Researcher: The target is phosphoheptose isomerase, with this sequence: MLNGNTKKKYVVDIDNTICTQETNYANAKPIQSRINYINKLYDEGNTIVYFTARGTETGINWREVSENQFVTWGVKFHKLIFGKPSADYYIDDKAFEIEHLDKIIEGSEI

The starting binder is this nanobody: DVQLQESGGGLVQAGGSLRLSCAASGSVDDLNFMGWWRQAPGKEREFVARISKRGDTLLADSVKGRFTISIDSAENTLALQMNRLKPEDTAVYYCFAIDGVQYWGQGTQVTVSS

Modelled complex:
């Protein structure tokens, strides 16, 4: 990829991003097409950091559950960070809506 | 930082056994999981087995009953005992460890001939 020589850092959410949103996070099911695409970014030499709001409001420690899911779903990552503020919206000039990622994935699968 | 070193790979006939080892060194006290992945030529890498800090194990359905994962916490050495090997088990086997950061070994080749 001609413009792919510049390595980037991606900060990626978990729920509704690489897996389903569940009341109990242990029940989340992987969205493998998104995991595979982000793993491809990892394999191309980019830095992949997951940042999650899991447990931010409740104080429940979801690290072990989340790490186990990453292992079993095949997620490649450099770091998993907790403590993301829970919000209805995130406003950021560098953010992708998840539907935009799906369109990128559909285009690359052709 | 954690460093992982695999050993024990090689060539074996179908039905045979191998034992892989993974020595962990460095900042190992906070590891929550260690385990094994594998990648066959032309395929996506796949989960094989992991063990938690408390000794709880999980194995992929494809290896249950044939593979056993264990850890010697005094030596920080992970082992994968592989019995009744099949040609489909041929792959590079990677050791991994997790403490909020994901660490990988360099991989060891396992080749199972018919």
């Amino acid at each position: 990829m001609l413009n792919g020589n510049t390595k980037k850092k991606y900060v990626v959410d978990i729920d509704n991003t690489i897996c389903t949103q569940e009341t109990n996070y242990a029940n989340a099911k992987p969205i493998q097409s998104r995991i595979n695409y982000i793993n491809k970014l990892y394999d191309e030499g980019n830095t992949i950091v997951y940042f999650t709001a899991r447990g931010t409001e409740t104080g429940i420690n979801w690290r072990e559950v989340s790490e186990n899911q990453f292992v079993t779903w095949g997620v490649k990552f450099h770091k998993l960070i907790f403590g993301k503020p829970s919000a209805d919206y995130y406003i950021d000039d560098k953010a992708f809506e998840i539907e935009h990622l799906d369109k990128i994935i559909e285009g690359s699968e052709i | 930082d954690v460093q992982l070193q695999e050993s024990g790979g090689g060539l074996v006939q179908a039905g045979g056994s191998l034992r892989l080892s993974c020595a962990a060194s460095g900042s190992v006290d906070d590891l929550n999981f260690m385990g094994w992945w594998r990648q066959a030529p032309g395929k996506e890498r796949e989960f094989v087995a992991r063990i938690s800090k408390r000794g709880d194990t999980l194995l992929a359905d494809s290896v249950k009953g044939r593979f056993t994962i264990s850890i010697d916490s005094a030596e920080n050495t992970l082992a994968l005992q592989m019995n009744r090997l099949k040609p489909e088990d041929t792959a590079v086997y990677y050791c991994f460890a997790i403490d909020g950061v994901q660490y990988w070994g360099q991989g060891t080749q396992v080749t199972v001939s018919s």

How does it sit on the target?

Modeller: The structures and outcomes here are all predictions, so experiments might show something different. Numbering is sequential along each chain, with no antibody scheme.

The nanobody covers a target helix and the loop after it. Its Trp37, Phe47, Arg50 and Phe96 surround target Val71, and Arg50 also hydrogen-bonds to target Asn68. In CDR1, Phe33 lies against target Glu64, Glu67 and Asn68, while Asn32 hydrogen-bonds to Glu67. Arg54 in CDR2 forms a salt bridge with Glu64.

In CDR3, Ile98 rests on target Glu67 and Phe77. The backbone of binder Gly100 hydrogen-bonds to Glu67 and the backbone of target Leu80, and binder Gln102 bonds to the target loop's backbone.

Researcher: What happens with aspartate in place of Arg54 and asparagine in place of Asp99 on the binder?

Modeller: The variant ranks higher and becomes the incumbent, the design that further edits build on. Position 54 trades its salt bridge for a like charge beside target Glu64, which hardly explains a gain. Position 99 only grazes target Glu67 either way, but removing a negative charge there may ease repulsion. Neither edit can be credited alone.

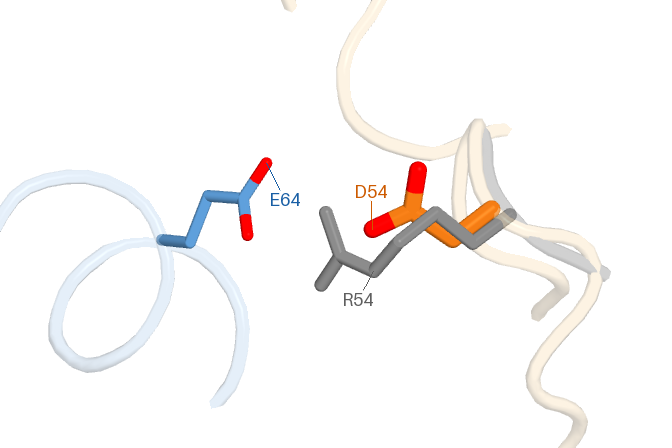
Aspartate in place of Arg54 near target Glu64, with the old side chain gray, the new one orange and the target's residues blue. Each close-up shows one of several predicted models, with close polar atoms joined by dashes; the text goes by what most predictions agree on, which may be fewer bonds.

Researcher: And histidine in place of Phe33, with glutamine in place of Asn99?

Modeller: That ranks far lower. No reliable pose emerges, so the new contacts are unknown. Histidine is smaller and more polar than phenylalanine and may cover the target helix less well.

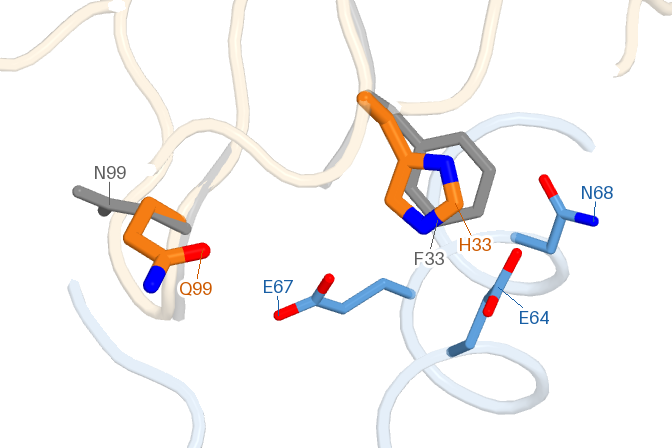
Histidine in place of Phe33 and glutamine in place of Asn99, with target Glu64, Glu67 and Asn68.

Researcher: What about leucine in place of Met34 and aspartate in place of Asn99?

Modeller: The predicted effect is negative. Neither residue at 34 keeps contact with the target, and 99 stays at the fringe of target Glu67. The restored charge may repel that glutamate, though leucine could also act through the nanobody's fold.

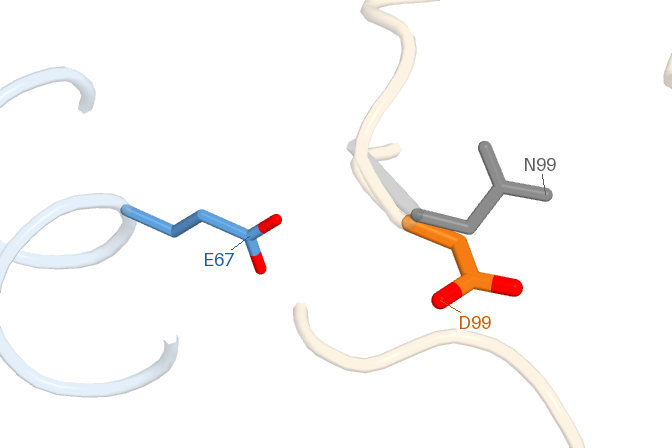
Aspartate in place of Asn99, with target Glu67.

Researcher: How does lysine in place of Phe33 fare alongside tryptophan in place of Phe96?

Modeller: It ranks far lower, and its placement is uncertain. The two phenylalanines cover the target helix from Glu64 to Val71. Lysine gives up a flat ring, while tryptophan may crowd the cluster around Val71.

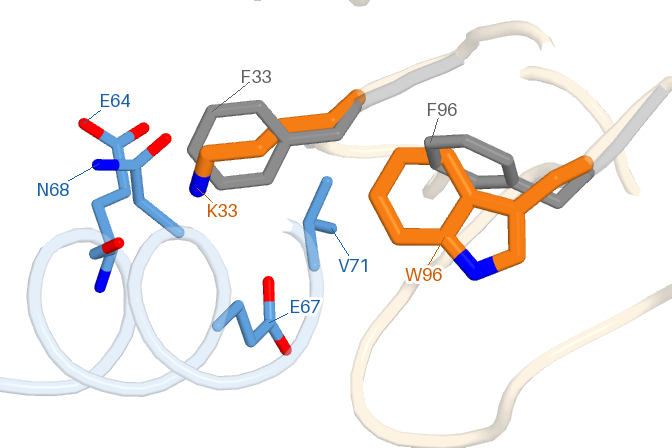
Lysine in place of Phe33 and tryptophan in place of Phe96, laid onto the incumbent's pose beside target Glu64, Glu67, Asn68 and Val71.

Researcher: And isoleucine in place of Phe96, with methionine in place of Gln102?

Modeller: This variant ranks higher, and both edits carry forward. Position 96 loses contact with target Val71, but binder Ile98 now reaches it. Met102 gives up glutamine's hydrogen bonds to the backbone of target Val75 and Phe77, and lies against Lys76 and Phe77. Binder Trp104 also meets Lys76. Nonpolar contact with the lysine's carbon chain and the phenyl ring may outweigh the lost bonds, though the two edits' shares are unknown.

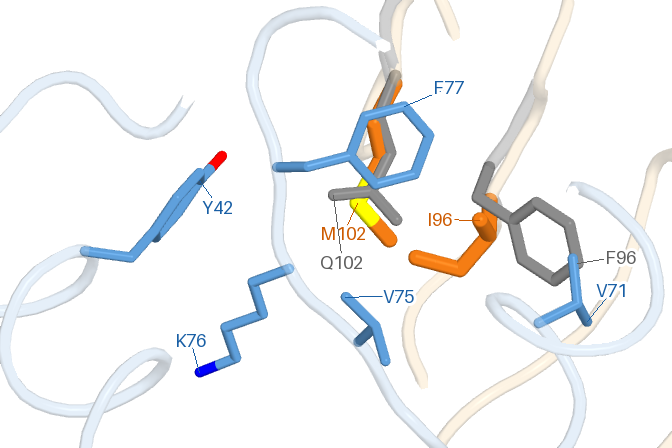
Methionine in place of Gln102 and isoleucine in place of Phe96, with target Tyr42, Val71, Val75, Lys76 and Phe77.

Researcher: What comes of tryptophan in place of Asn99 and asparagine in place of Met102?

Modeller: A strongly negative predicted effect, with no dependable pose. Short, polar asparagine probably cannot match methionine against target Lys76 and Phe77, and tryptophan's bulk may disturb CDR3.

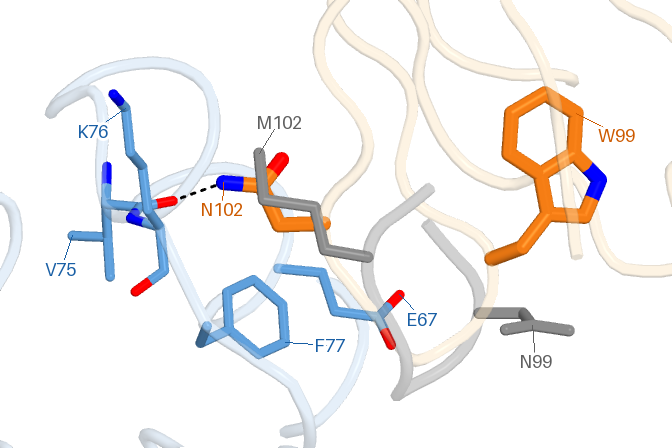
Asparagine in place of Met102 and tryptophan in place of Asn99, with target Glu67, Val75, Lys76 and Phe77.

Researcher: Suppose the binder has lysine in place of Asn32 and isoleucine in place of Val101?

Modeller: It ranks far lower. Despite its complementary charge, lysine only brushes target Glu67, losing asparagine's hydrogen bond. Position 101 remains marginal to target Phe77 and His78, and binder Glu44 loses contact with target Asn36. A well-placed hydrogen bond may matter more here than charge.

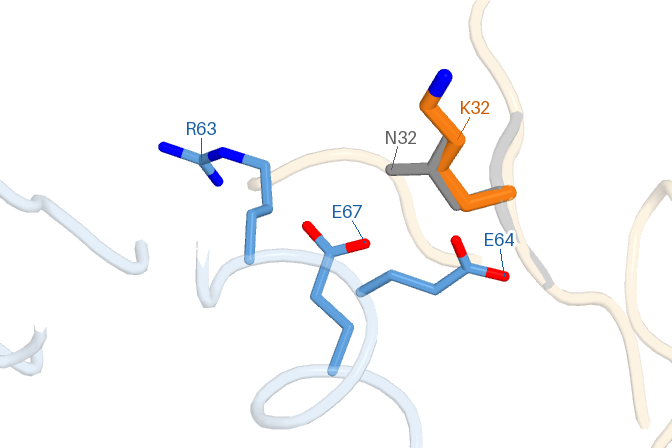
Lysine in place of Asn32, with target Arg63, Glu64 and Glu67.

Researcher: What about aspartate in place of Gly100 and glutamine in place of Met102?

Modeller: The variant ranks lower. Asp100 keeps the backbone bonds and adds a salt bridge to target Lys79, while Gln102 regains its bonds to the target loop. However, methionine's contact with target Lys76 goes, as does binder Trp104's hydrogen bond to target Tyr42. Those losses may outweigh the new polar contacts, which must compete with water.

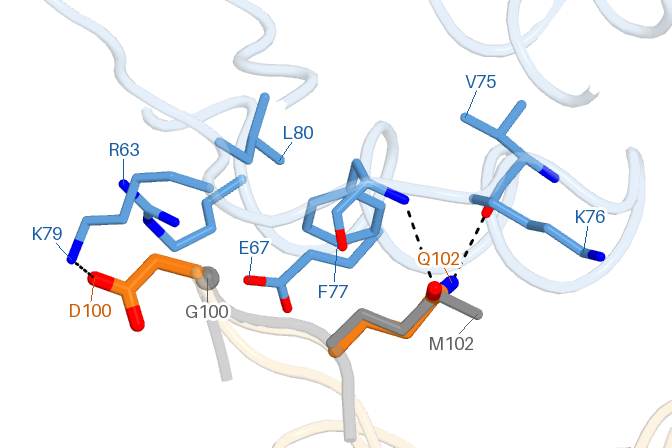
Aspartate in place of Gly100 and glutamine in place of Met102, with target Glu67, Lys76, Phe77, Lys79 and Leu80.

Researcher: And tyrosine in place of both Asn32 and Gly100?

Modeller: The predicted effect is strongly negative, and the variant cannot be placed with confidence. Both original residues are small and hydrogen-bond to target Glu67, so large rings may not fit that arrangement.

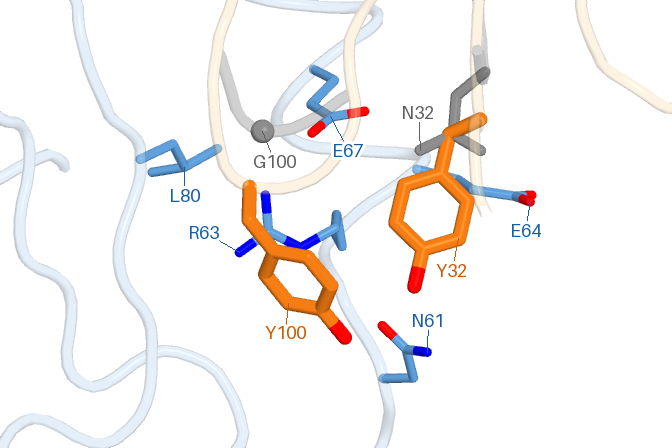
Tyrosine in place of Gly100 and Asn32, with target Arg63, Glu64, Glu67 and Leu80.

Researcher: How about glycine in place of Asn32 and aspartate in place of Phe33?

Modeller: This also ranks far lower, without a trustworthy pose. Glycine has no side chain to offer target Glu67, and aspartate would replace the ring with a negative charge near Glu64 and Glu67, probably repelling them.

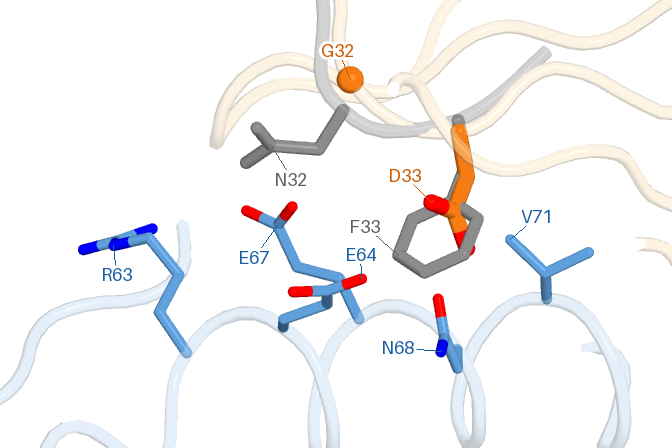
Aspartate in place of Phe33 and glycine in place of Asn32, with target Glu64, Glu67 and Asn68.

Researcher: What does glutamine in place of Asn32 do alongside lysine in place of Phe33?

Modeller: The pair ranks far lower. Lys33 touches the same target residues as the ring and adds a salt bridge to Glu64. Gln32 loses the bond to target Glu67 and scarcely reaches Glu64. Charge pairing apparently cannot make up for losing the ring and that bond together.

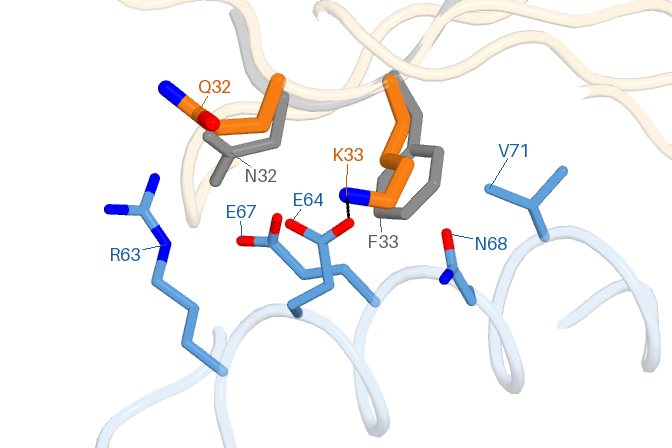
Lysine in place of Phe33 and glutamine in place of Asn32, with target Glu64, Glu67 and Asn68.

Researcher: And serine in place of Phe33, with glutamate in place of Gly100?

Modeller: The predicted effect is large and negative. Serine hydrogen-bonds to target Asn68 but loses the ring's broad contact, a plausible cost. Glu100 keeps the backbone bonds without adding a salt bridge, and binder Glu44 parts from target Asn36.

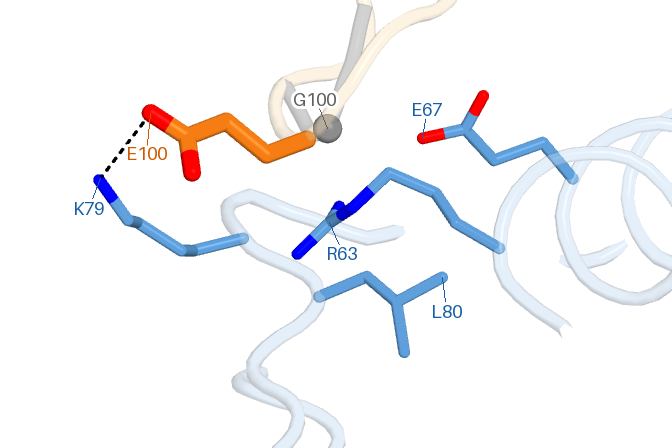
Glutamate in place of Gly100, with target Arg63, Glu67, Lys79 and Leu80.

Researcher: What about isoleucine in place of Asn32 and tyrosine in place of Phe33?

Modeller: That ranks lower. Tyrosine preserves the ring's contacts and bonds to the backbone of target Glu64. Isoleucine leans on target Arg63 and Glu64 but loses the Glu67 hydrogen bond, and binder Trp37 leaves target Val71. Keeping a six-membered ring may explain why this drop is milder than with the other edits at 33.

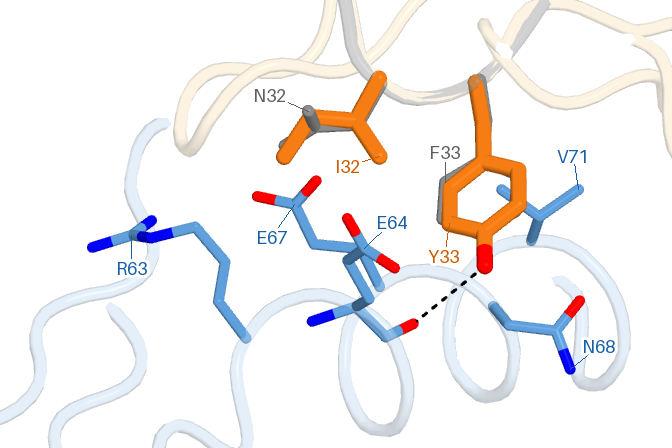
Tyrosine in place of Phe33 and isoleucine in place of Asn32, with target Arg63, Glu64, Glu67, Asn68 and Val71.

Researcher: Suppose it has phenylalanine in place of Ile98 and arginine in place of Gly100?

Modeller: It ranks far lower, with no reliable pose. Ile98 fits among target Glu67, Val71 and Phe77, and Gly100 pairs with the target backbone. Enlarging both may push CDR3 out of that close fit.

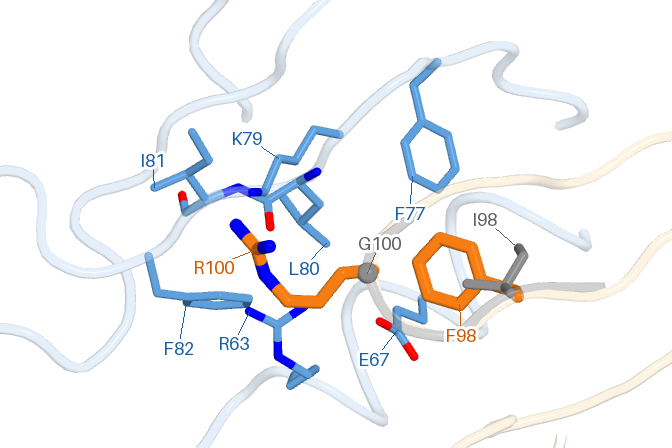
Arginine in place of Gly100 and phenylalanine in place of Ile98, laid onto the incumbent's pose beside target Glu67, Phe77, Lys79 and Leu80.

Researcher: And serine in place of Asn32, with lysine in place of Arg50?

Modeller: The predicted effect is strongly negative, and the binding geometry is unclear. Serine may be too short to reach target Glu67, while lysine lacks the flat guanidinium group that may help arginine engage target Asn68 and Val71.

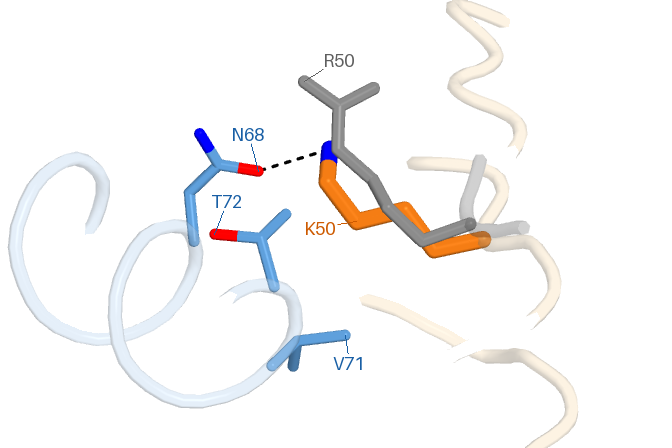
Lysine in place of Arg50, with target Asn68, Val71 and Thr72.

Researcher: What happens with aspartate in place of Asn99 and glutamine in place of Met102?

Modeller: The variant ranks lower. Asp99 returns a negative charge to the edge of target Glu67. Gln102 again bonds to the target loop but leaves Lys76, and binder Trp104 again loses its bond to target Tyr42. Either edit could contribute.

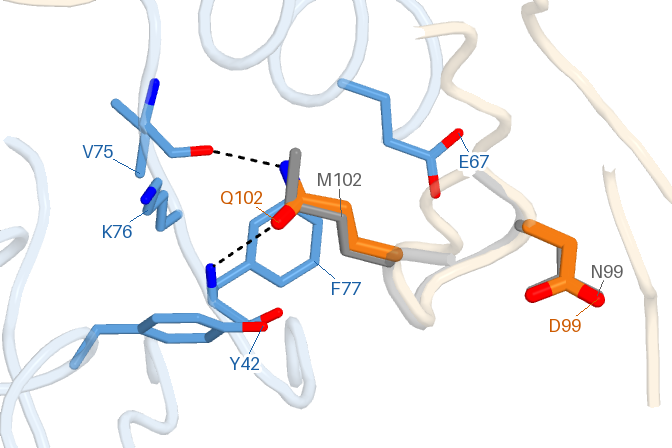
Glutamine in place of Met102 and aspartate in place of Asn99, with target Tyr42, Glu67, Val75, Lys76 and Phe77.

Researcher: Which design is best overall?

Modeller: The incumbent, with aspartate in place of Arg54, isoleucine in place of Phe96, asparagine in place of Asp99 and methionine in place of Gln102. It ranks far higher than the start, with moderate confidence in its predicted interface.

Its sequence is: DVQLQESGGGLVQAGGSLRLSCAASGSVDDLNFMGWWRQAPGKEREFVARISKDGDTLLADSVKGRFTISIDSAENTLALQMNRLKPEDTAVYYCIAINGVMYWGQGTQVTVSS

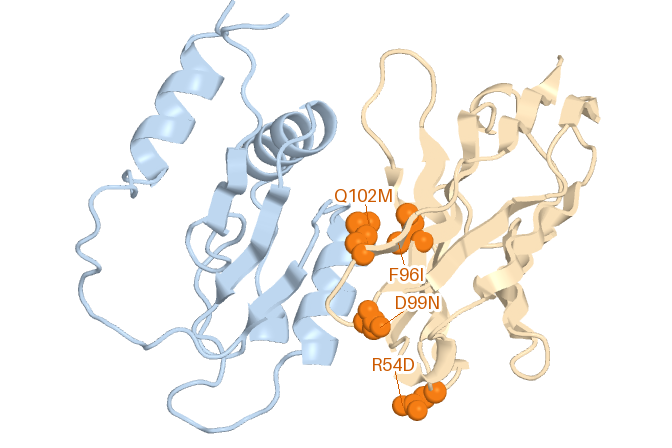
The whole final complex, with the target pale blue, the binder pale orange and the side chains that differ from the start as orange spheres.

Researcher: What does this target want from a binder?

Modeller: The edits come in pairs, so single-position preferences are inferences. Along the target helix, the predictions favor a phenyl ring at binder position 33, asparagine at 32 for target Glu67, and arginine at 50 for target Asn68. Nonpolar Trp37, Phe47 and Ile98 on the binder cover target Val71.

In CDR3, they favor small, neutral asparagine at 99, glycine at 100 for backbone pairing, and isoleucine at 96 together with flexible, nonpolar methionine at 102. Binder Met102, Arg45 and Trp104 hold the target loop around Lys76.

They disfavor charged or small polar residues at 33, replacements for Asn32, a negative charge at 99, added bulk at 98 and 100, and polar amides at 102. An extra salt bridge does not appear to repay the loss of close nonpolar contact and well-placed hydrogen bonds.